# Refining a minibinder against the molybdopterin synthase catalytic subunit

Our target is the catalytic subunit of a bacterial molybdopterin synthase.

Here is its sequence: MDRVTSHKSRTTIRSSKEPSPSKKKEVRRTRDTDFFKITSQKIKIEEVIRKVFDAEAGALVVFIGTVRKTSRGREIKYLEYEAYKEMALKEFRKIAKVIKESWNIRRLAIVHRLGKLNLGEASVLIAVSAPHRKEAYQASRYIIEKLKQSIPIWKKEVWEGGEEWIQGS

And here is the minibinder we start from: MKVILDREEAKRLLDYALIGFGFDDEISEERRLEAARKFNAILDPYREKYGSIKDVARNERGELVLEFRKR

Structure prediction before any mutation:
């Protein structure tokens, strides 16, 4: 019996149908409250956290993934991340849709760093704000788990005796 | 530097990405990991020759392009 993802949480979103032969943009009526970024520069942690401040939020949860010294029995010197950026951003948007359908959250940020990262540097920052802490924790956990499962971002581990490309964030 | 992947390589790369990075809900974890491994194996010769990949993207003609980091 496969442990295929079986949680199907769908909020039916109805869009107005309008004639399309004239160049008319269909707009989904709300501003994007999400901040997604894939960057080769160091993550500006405080700036990203400020993106999710919201007057109606009483909770803000932050997860920061950092480069560990040890991996798979090796002492790591540094990591190097690569990505299929367009596809990764699409995956961020899918994740955002699910959490907004599943929990009452206010704002969301996902930032992933690419290129060379030294020990202790932040590779990913996830921030979620919500009215209360339960929703903020639940949404942030969902994001973290989905990023580890299905994002087209991969890494090279470099150690004293060699290097190896490893899939997964 | 940028390199345009030939059509067959680009198709294989994208097929492995669809499997390995969660574009099909019915795929087991084992198959995802294997596809991701094969995805990276297609990139390895390019990494060896040109260095780290800065991005994988489509150009205006729809061709898949590997862009490499400066050294």
């Amino acid at each position: 019996m496969d442990r295929v993802t079986s949680h199907k949480s769908r909020t039916t979103i109805r869009s107005s149908k309008e004639p399309s032969p004239s160049k008319k943009k269909e707009v989904r009526r709300t501003r994007d409250t999400d901040f997604f970024k894939i960057t080769s520069q160091k993550i500006k942690i405080e700036e990203v956290i400020r993106k999710v401040f919201d007057a109606e939020a009483g909770a803000l949860v932050v997860f920061i993934g950092t480069v560990r010294k040890t991996s798979r029995g090796r002492e790591i010197k540094y990591l190097e991340y690569e990505a299929y950026k367009e596809m990764a951003l699409k995956e961020f948007r899918k994740i955002a849709k699910v959490i907004k359908e599943s929990w009452n959250i206010r704002r969301l940020a996902i930032v992933h760093r690419l290129g060379k990262l030294n020990l202790g540097e932040a590779s990913v920052l996830i921030a979620v704000s919500a009215p209360h802490r339960k929703e903020a924790y639940q949404a942030s956990r969902y994001i973290i788990e989905k990023l580890k499962q299905s994002i087209p971002i991969w890494k090279k581990e470099v150690w004293e005796g060699g290097e190896e490309w490893i899939q997964g964030s | 530097m940028k390199v345009i992947l030939d059509r067959e390589e680009a198709k294989r790369l994208l097929d492995y990405a669809l499997i390995g990075f969660g574009f099909d809900d019915e795929i087991s974890e084992e198959r995802r990991l294997e596809a991701a491994r094969k995805f990276n194996a297609i990139l390895d010769p390019y990494r060896e020759k040109y260095g780290s990949i800065k991005d994988v993207a489509r150009n205006e003609r729809g061709e898949l392009v590997l862009e490499f980091r400066k050294r």

Every structure and effect we discuss is a computer prediction rather than a measurement, and real binding may differ.

## Leu33 to Gln and Arg37 to Asn

We begin in the binder's second helix. Changing Leu33 to Gln and Arg37 to Asn gives a mutant predicted to bind about as well as the starting design. Both original residues only graze the target's Gln167. Afterwards, Gln33 still grazes it, and Asn37 has no lasting contact, so there seems to be little here to lose. We keep the starting design as our template, meaning the best design so far, on which the next mutant is built.

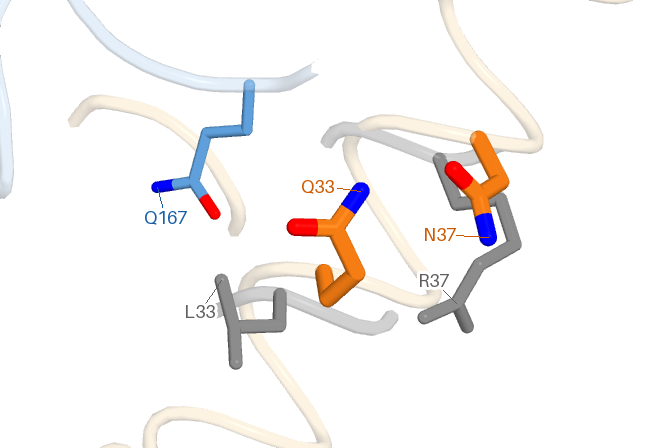
Leu33 to Gln and Arg37 to Asn beside the target's Gln167, with old side chains in gray, new ones in orange and the target in blue. Here and below, any dashes link polar atoms that lie close in one sampled model; the text counts only contacts that most of the models share.

## Asp55 to Val

For Asp55 to Val, in the binder's second strand, predicted binding is lower. The aspartate rests against the target's Lys85 and forms a hydrogen bond with its backbone. With valine there, the binder can no longer be placed reliably on the target. A valine side chain cannot form hydrogen bonds, so we can infer that a useful polar anchor has gone. Asp55 stays.

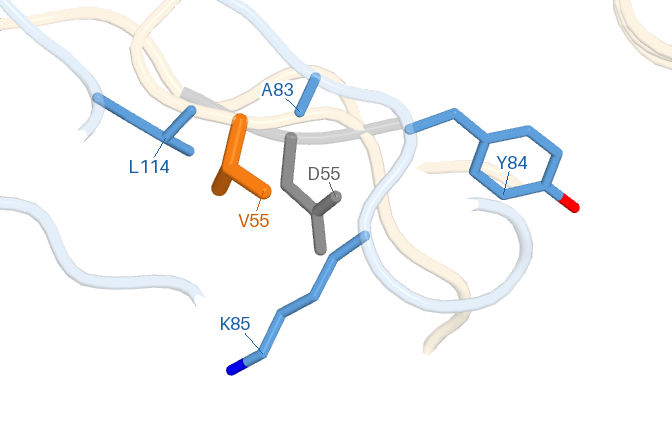
Asp55 to Val, with the target's Ala83, Tyr84, Lys85 and Leu114.

## Phe21 to Ile and Leu33 to Gly

Given Phe21 to Ile and Leu33 to Gly, the mutant is expected to fall short of the template. Phe21, in the binder's first helix, lies against the target's Ile151, Pro152 and Trp154, while Leu33 just brushes the target's Gln167. The mutant's position on the target is uncertain, so we have no new contacts to read. Isoleucine lacks the broad face of an aromatic ring, and glycine tends to loosen a helix. Either could contribute, and we keep neither.

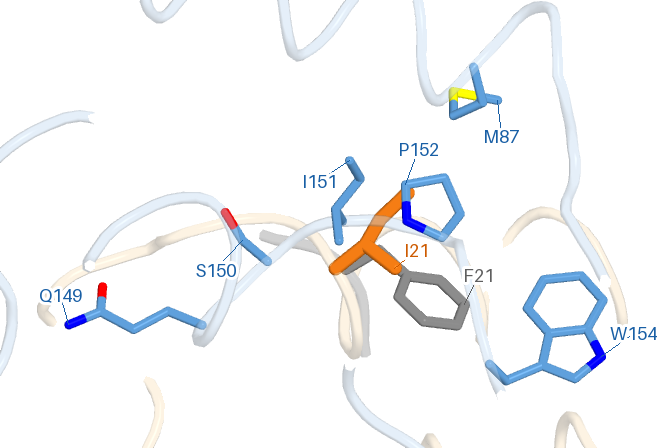
Phe21 to Ile, with the mutant laid onto the template's pose near the target's Ile151, Pro152 and Trp154.

## Phe21 to Ile and Ser52 to Ala

Carrying Phe21 to Ile and Ser52 to Ala, the binder forms a weaker modelled interaction than the template does. Ser52 sits in a binder loop and hydrogen bonds to the target's Glu80, and alanine has no hydroxyl to offer. Again, no dependable binding arrangement emerges. Since both mutants with Ile21 do worse, we may suspect the missing ring, but each carries another change that could matter. The template is unchanged.

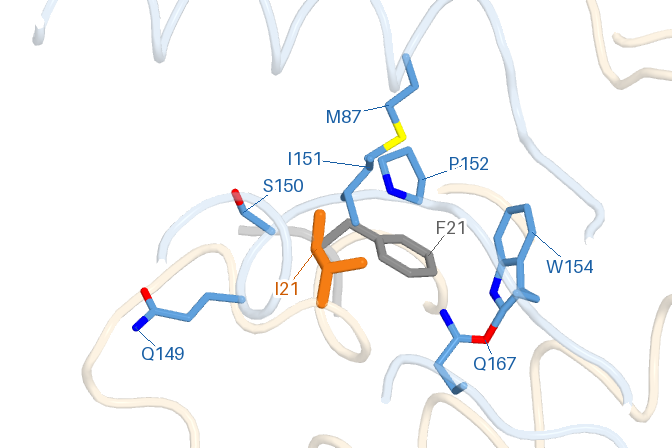
Phe21 to Ile among target residues including Met87, Ile151, Pro152, Trp154 and Gln167.

## Ser52 to Thr

Relative to the template, Ser52 to Thr yields a binder predicted to be roughly equivalent. Threonine keeps the hydrogen bond to the target's Glu80 and also leans against its Glu82. The shared hydroxyl probably explains why the swap is tolerated, but the added contact brings no evident gain. We stay with serine.

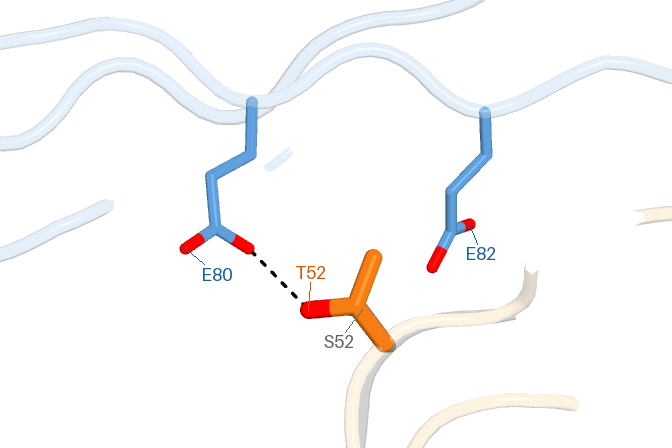
Ser52 to Thr, with the target's Glu80 and Glu82.

## Asn40 to His

For Asn40 to His, back in the second helix, computed binding is much higher. The asparagine hardly reaches the target's Trp154 and Gln167. Histidine settles against both Trp154 and Trp165 of the target and hydrogen bonds to Gln167. Elsewhere, the binder's Phe23 picks up contact with the target's Ser150.

Why might histidine suit this spot? Its flat ring can lie against tryptophans while its nitrogens remain available to a polar partner. This mutant becomes our template.

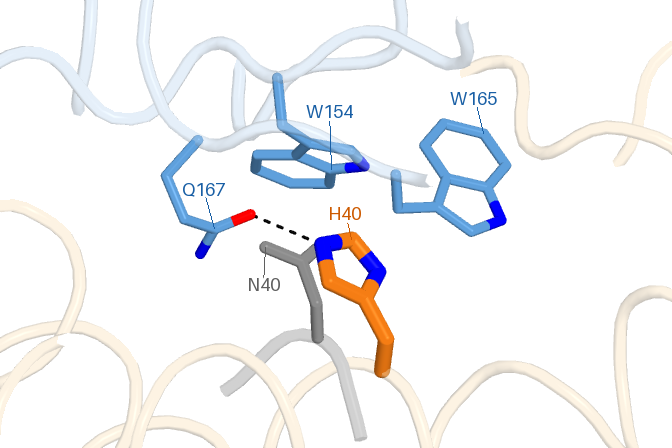
Asn40 to His, with the target's Trp154, Trp165 and Gln167.

## Ile19 to Glu

With Ile19 changed to Glu in the first helix, we expect binding to fall far short of the new template's. Neither residue makes sustained contact with the target, so direct contacts don't explain this. The differences appear elsewhere: the binder's Phe21 loses the target's Ile151, His40 loses its hydrogen bond to Gln167, and the binder's Leu18 now meets the target's Met87. Perhaps putting a charge in place of a hydrophobic side chain disturbs how the binder's helices sit together. We retain Ile19.

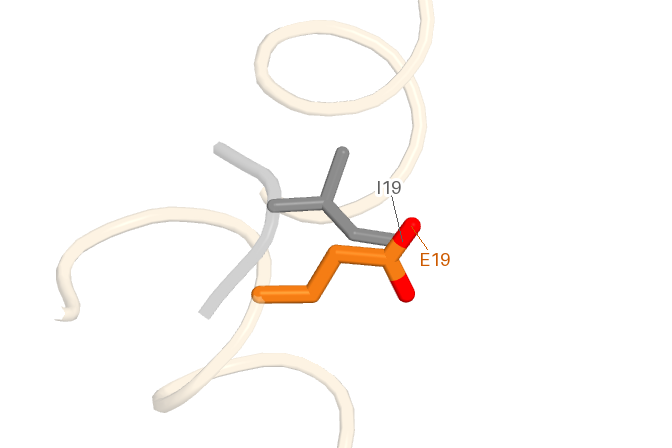
Ile19 to Glu, with no target residue near enough to be drawn.

## Arg69 to Asp

When Arg69 becomes Asp, in the loop near the binder's end, the predicted interaction is weaker than the template's. Arginine reaches out to hydrogen bond with the target's Ser40, whereas aspartate finds no regular partner. The shorter side chain probably cannot span the gap, and the reversed charge may also play a part. Arg69 stays.

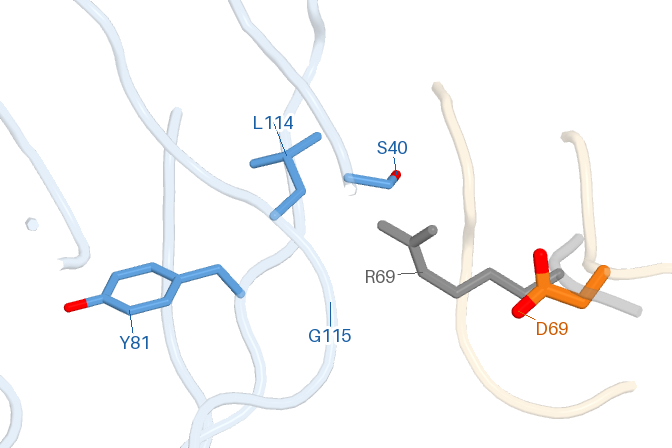
Arg69 to Asp, with the target's Ser40, Tyr81, Leu114 and Gly115.

## Val56 to Ala

Compared with the template, Val56 to Ala makes for a much poorer predicted binder. From the second strand, valine touches both Tyr84 and Trp154 of the target, while alanine reaches only Tyr84. The binder also loses Phe23's contact with the target's Glu91 and His40's hydrogen bond to Gln167, although the backbone of its Gly20 gains a bond to that glutamine. Valine's branches seem to fill a space between the aromatic rings that alanine leaves open. We keep valine.

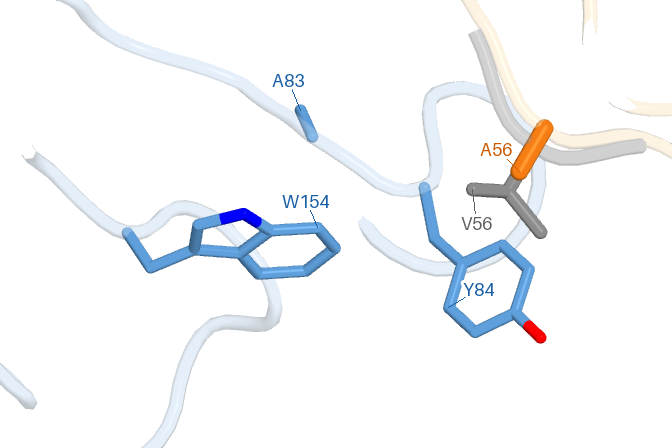
Val56 to Ala, with the target's Ala83, Tyr84 and Trp154.

## Glu60 to Asp

For Glu60 to Asp, modelled binding holds about steady. This binder loop position has no persistent contact with the target in either form. We have shortened a side chain and preserved its charge, so a neutral result makes chemical sense. The template keeps Glu60.

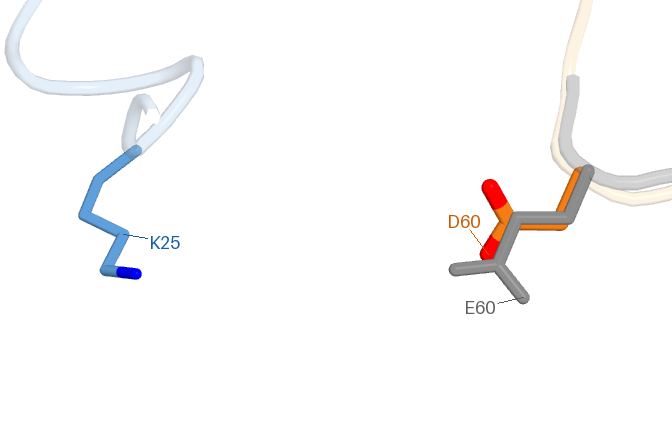
Glu60 to Asp, with the target's Lys25.

## Ile53 to Pro and Glu60 to Ser

Given Ile53 to Pro and Glu60 to Ser, the mutant is expected to trail the template by a wide margin. Ile53, in a binder loop, lies against the target's Glu82 and hydrogen bonds to it through its own backbone. Proline keeps the contact but loses the bond. The binder shifts on the target, and its Ser52 gains a bond to Glu82. Position 60 remains out of contact.

Proline has no backbone amide hydrogen to donate, which makes it the likelier cause, though we cannot separate the two changes. Both are dropped.

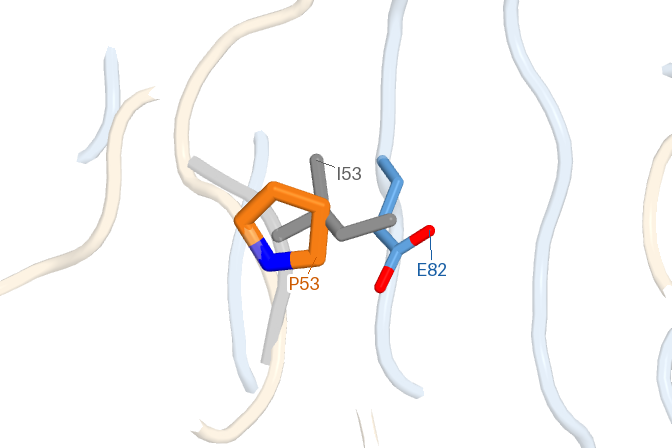
Ile53 to Pro, with the target's Glu82.

## Phe39 to Tyr

Carrying Phe39 to Tyr in its second helix, the binder is predicted to hold the target more weakly than the template does. Either ring sits against the target's Trp154, but with tyrosine the binder moves. Its Phe23 trades the target's Ser150 for Lys146, its Asp25 forms a salt bridge with that lysine, and His40 comes away from the target's Trp165. The extra hydroxyl may be hard to accommodate in the original arrangement. We keep Phe39.

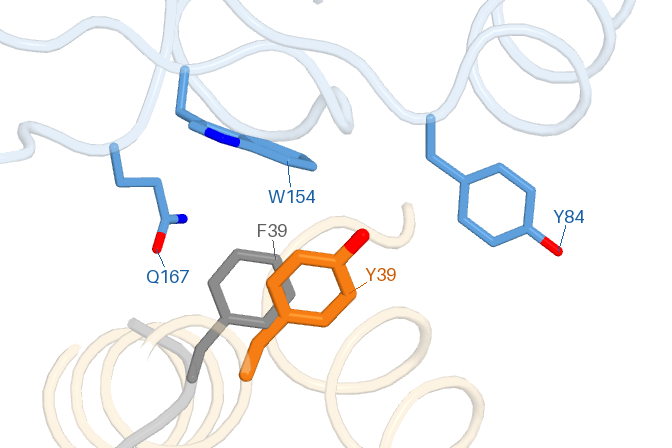
Phe39 to Tyr, with the target's Tyr84, Trp154 and Gln167.

## Arg58 to Ile

Set against the template, Arg58 to Ile in the second strand gives a poorer binder in the prediction. Both side chains only skim the target's Tyr84, so the local contacts tell us little. Farther away, the binder's Phe23 gains the target's Lys146, and His40 loses its bond to the target's Gln167. The effect may be indirect, and Arg58 stays.

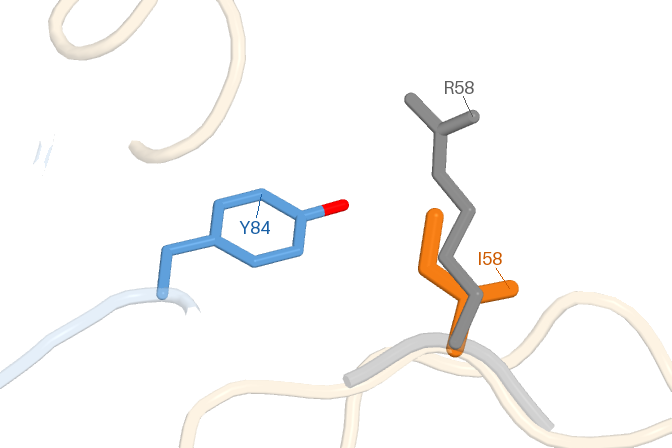
Arg58 to Ile, with the target's Tyr84.

## Ser52 to Lys and Glu60 to Arg

For Ser52 to Lys together with Glu60 to Arg, predicted binding is far lower. Lysine replaces serine's hydrogen bond to the target's Glu80 with a salt bridge and lies along that residue. Arg60, like the glutamate before it, makes no stable contact, and the binder's Phe23 gains the target's Lys146.

These contacts don't account for the drop. Lysine's bulk or the added positive charge of both changes could be responsible. Notice that a new salt bridge is no guarantee of improvement. We carry neither change forward.

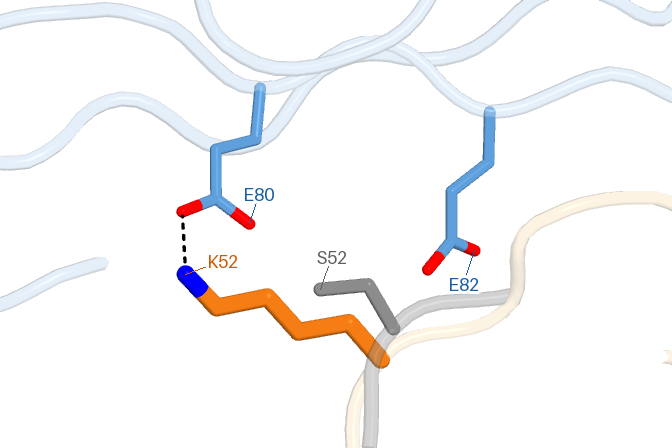
Ser52 to Lys, with the target's Glu80 and Glu82.

## Ala17 to Ile and Lys54 to Ala

With Ala17 to Ile and Lys54 to Ala, the mutant is expected to surpass the template in binding. In the first helix, Ala17 has no regular target contact, whereas isoleucine just reaches the target's Tyr84, Met87 and Pro152. In the second strand, position 54 lightly touches the target's Lys85 and Leu114 both before and after. The binder's Phe21 also gains contact with the target's Ile153.

Isoleucine may begin to fill a hydrophobic gap, and removing a lysine may ease repulsion from Lys85. We can't assign the credit, and both changes enter the template.

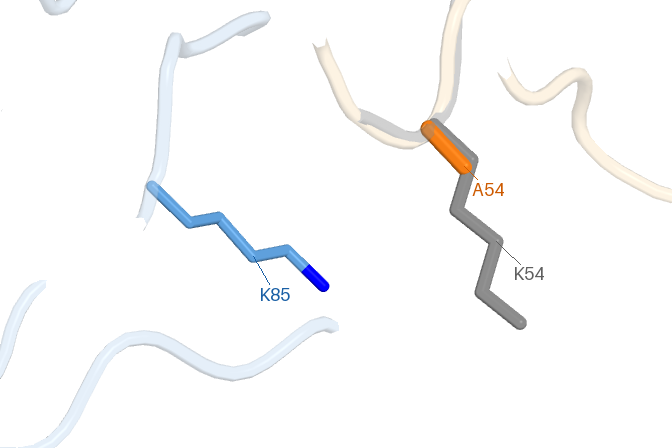
Lys54 to Ala, with the target's Lys85.

## Gly22 to Ile

Carrying Gly22 to Ile in the first helix, the binder forms a stronger computed interaction than that updated template. Glycine makes only glancing contact with the target's Gln149. Isoleucine nestles against the target's Met87, Glu91 and Pro152, plausibly covering surface that glycine leaves bare, and it may also steady the helix.

Other contacts adjust. The binder's Phe21 gives up packing against the target's Ile151, Pro152 and Ile153, but gains a hydrogen bond between its backbone and that of Ile151. The binder's Arg32 bonds to the backbone of Gln149, and its Leu33 now rests on the target's Gln167. We keep this change.

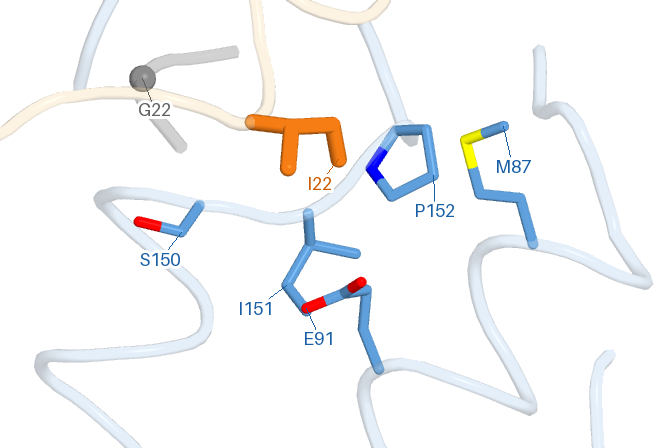
Gly22 to Ile, with the old binder laid onto the new pose near the target's Met87, Glu91, Ser150, Ile151 and Pro152.

## What this target wants from a binder

Our best design combines Asn40 to His, Ala17 to Ile, Lys54 to Ala and Gly22 to Ile. It is predicted to bind far better than the starting design, and its interface is modelled with confidence.

Here is its sequence: MKVILDREEAKRLLDYILIGFIFDDEISEERRLEAARKFHAILDPYREKYGSIADVARNERGELVLEFRKR

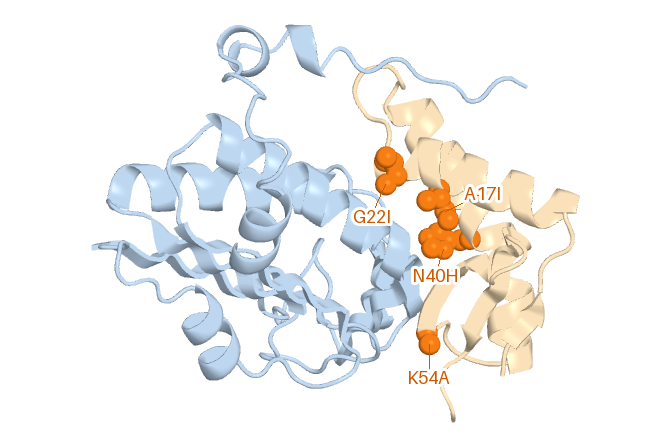
The whole final complex, with the target in pale blue, the binder in pale orange and side chains that differ from the start as orange spheres.

So what do the predictions favor? First, they favor close cover of the target's aromatic residues. The binder's Phe21, Phe39, His40 and Val56 gather around Trp154, its His40 and Arg47 meet Trp165, and its Ile17, Val56 and Leu64 meet Tyr84. Histidine at 40 brings the largest single gain, and its ring contacts persist in the final design even though its bond to Gln167 does not. A substantial hydrophobic side chain at 22 extends the cover to the target's Met87 and Pro152.

Second, they favor keeping the polar contacts along the target's stretch from Glu80 to Lys85. On the binder, that means a small hydroxyl side chain at 52, a backbone free to hydrogen bond at 53, and aspartate at 55. The binder's Arg47 adds a salt bridge to Glu82, and the backbone of Val56 pairs with that of the target's Ala83. Nearby, the long Arg69 reaches the target's Ser40.

Finally, the predictions argue against shrinking Val56, adding a hydroxyl to Phe39, or swapping Asp55 for valine or Arg69 for aspartate. Isoleucine at 21, lysine at 52 and proline at 53 are also suspect, though we see them only in paired changes. And they favor caution at Ile19 and Arg58, where a residue with little or no target contact still matters to predicted binding.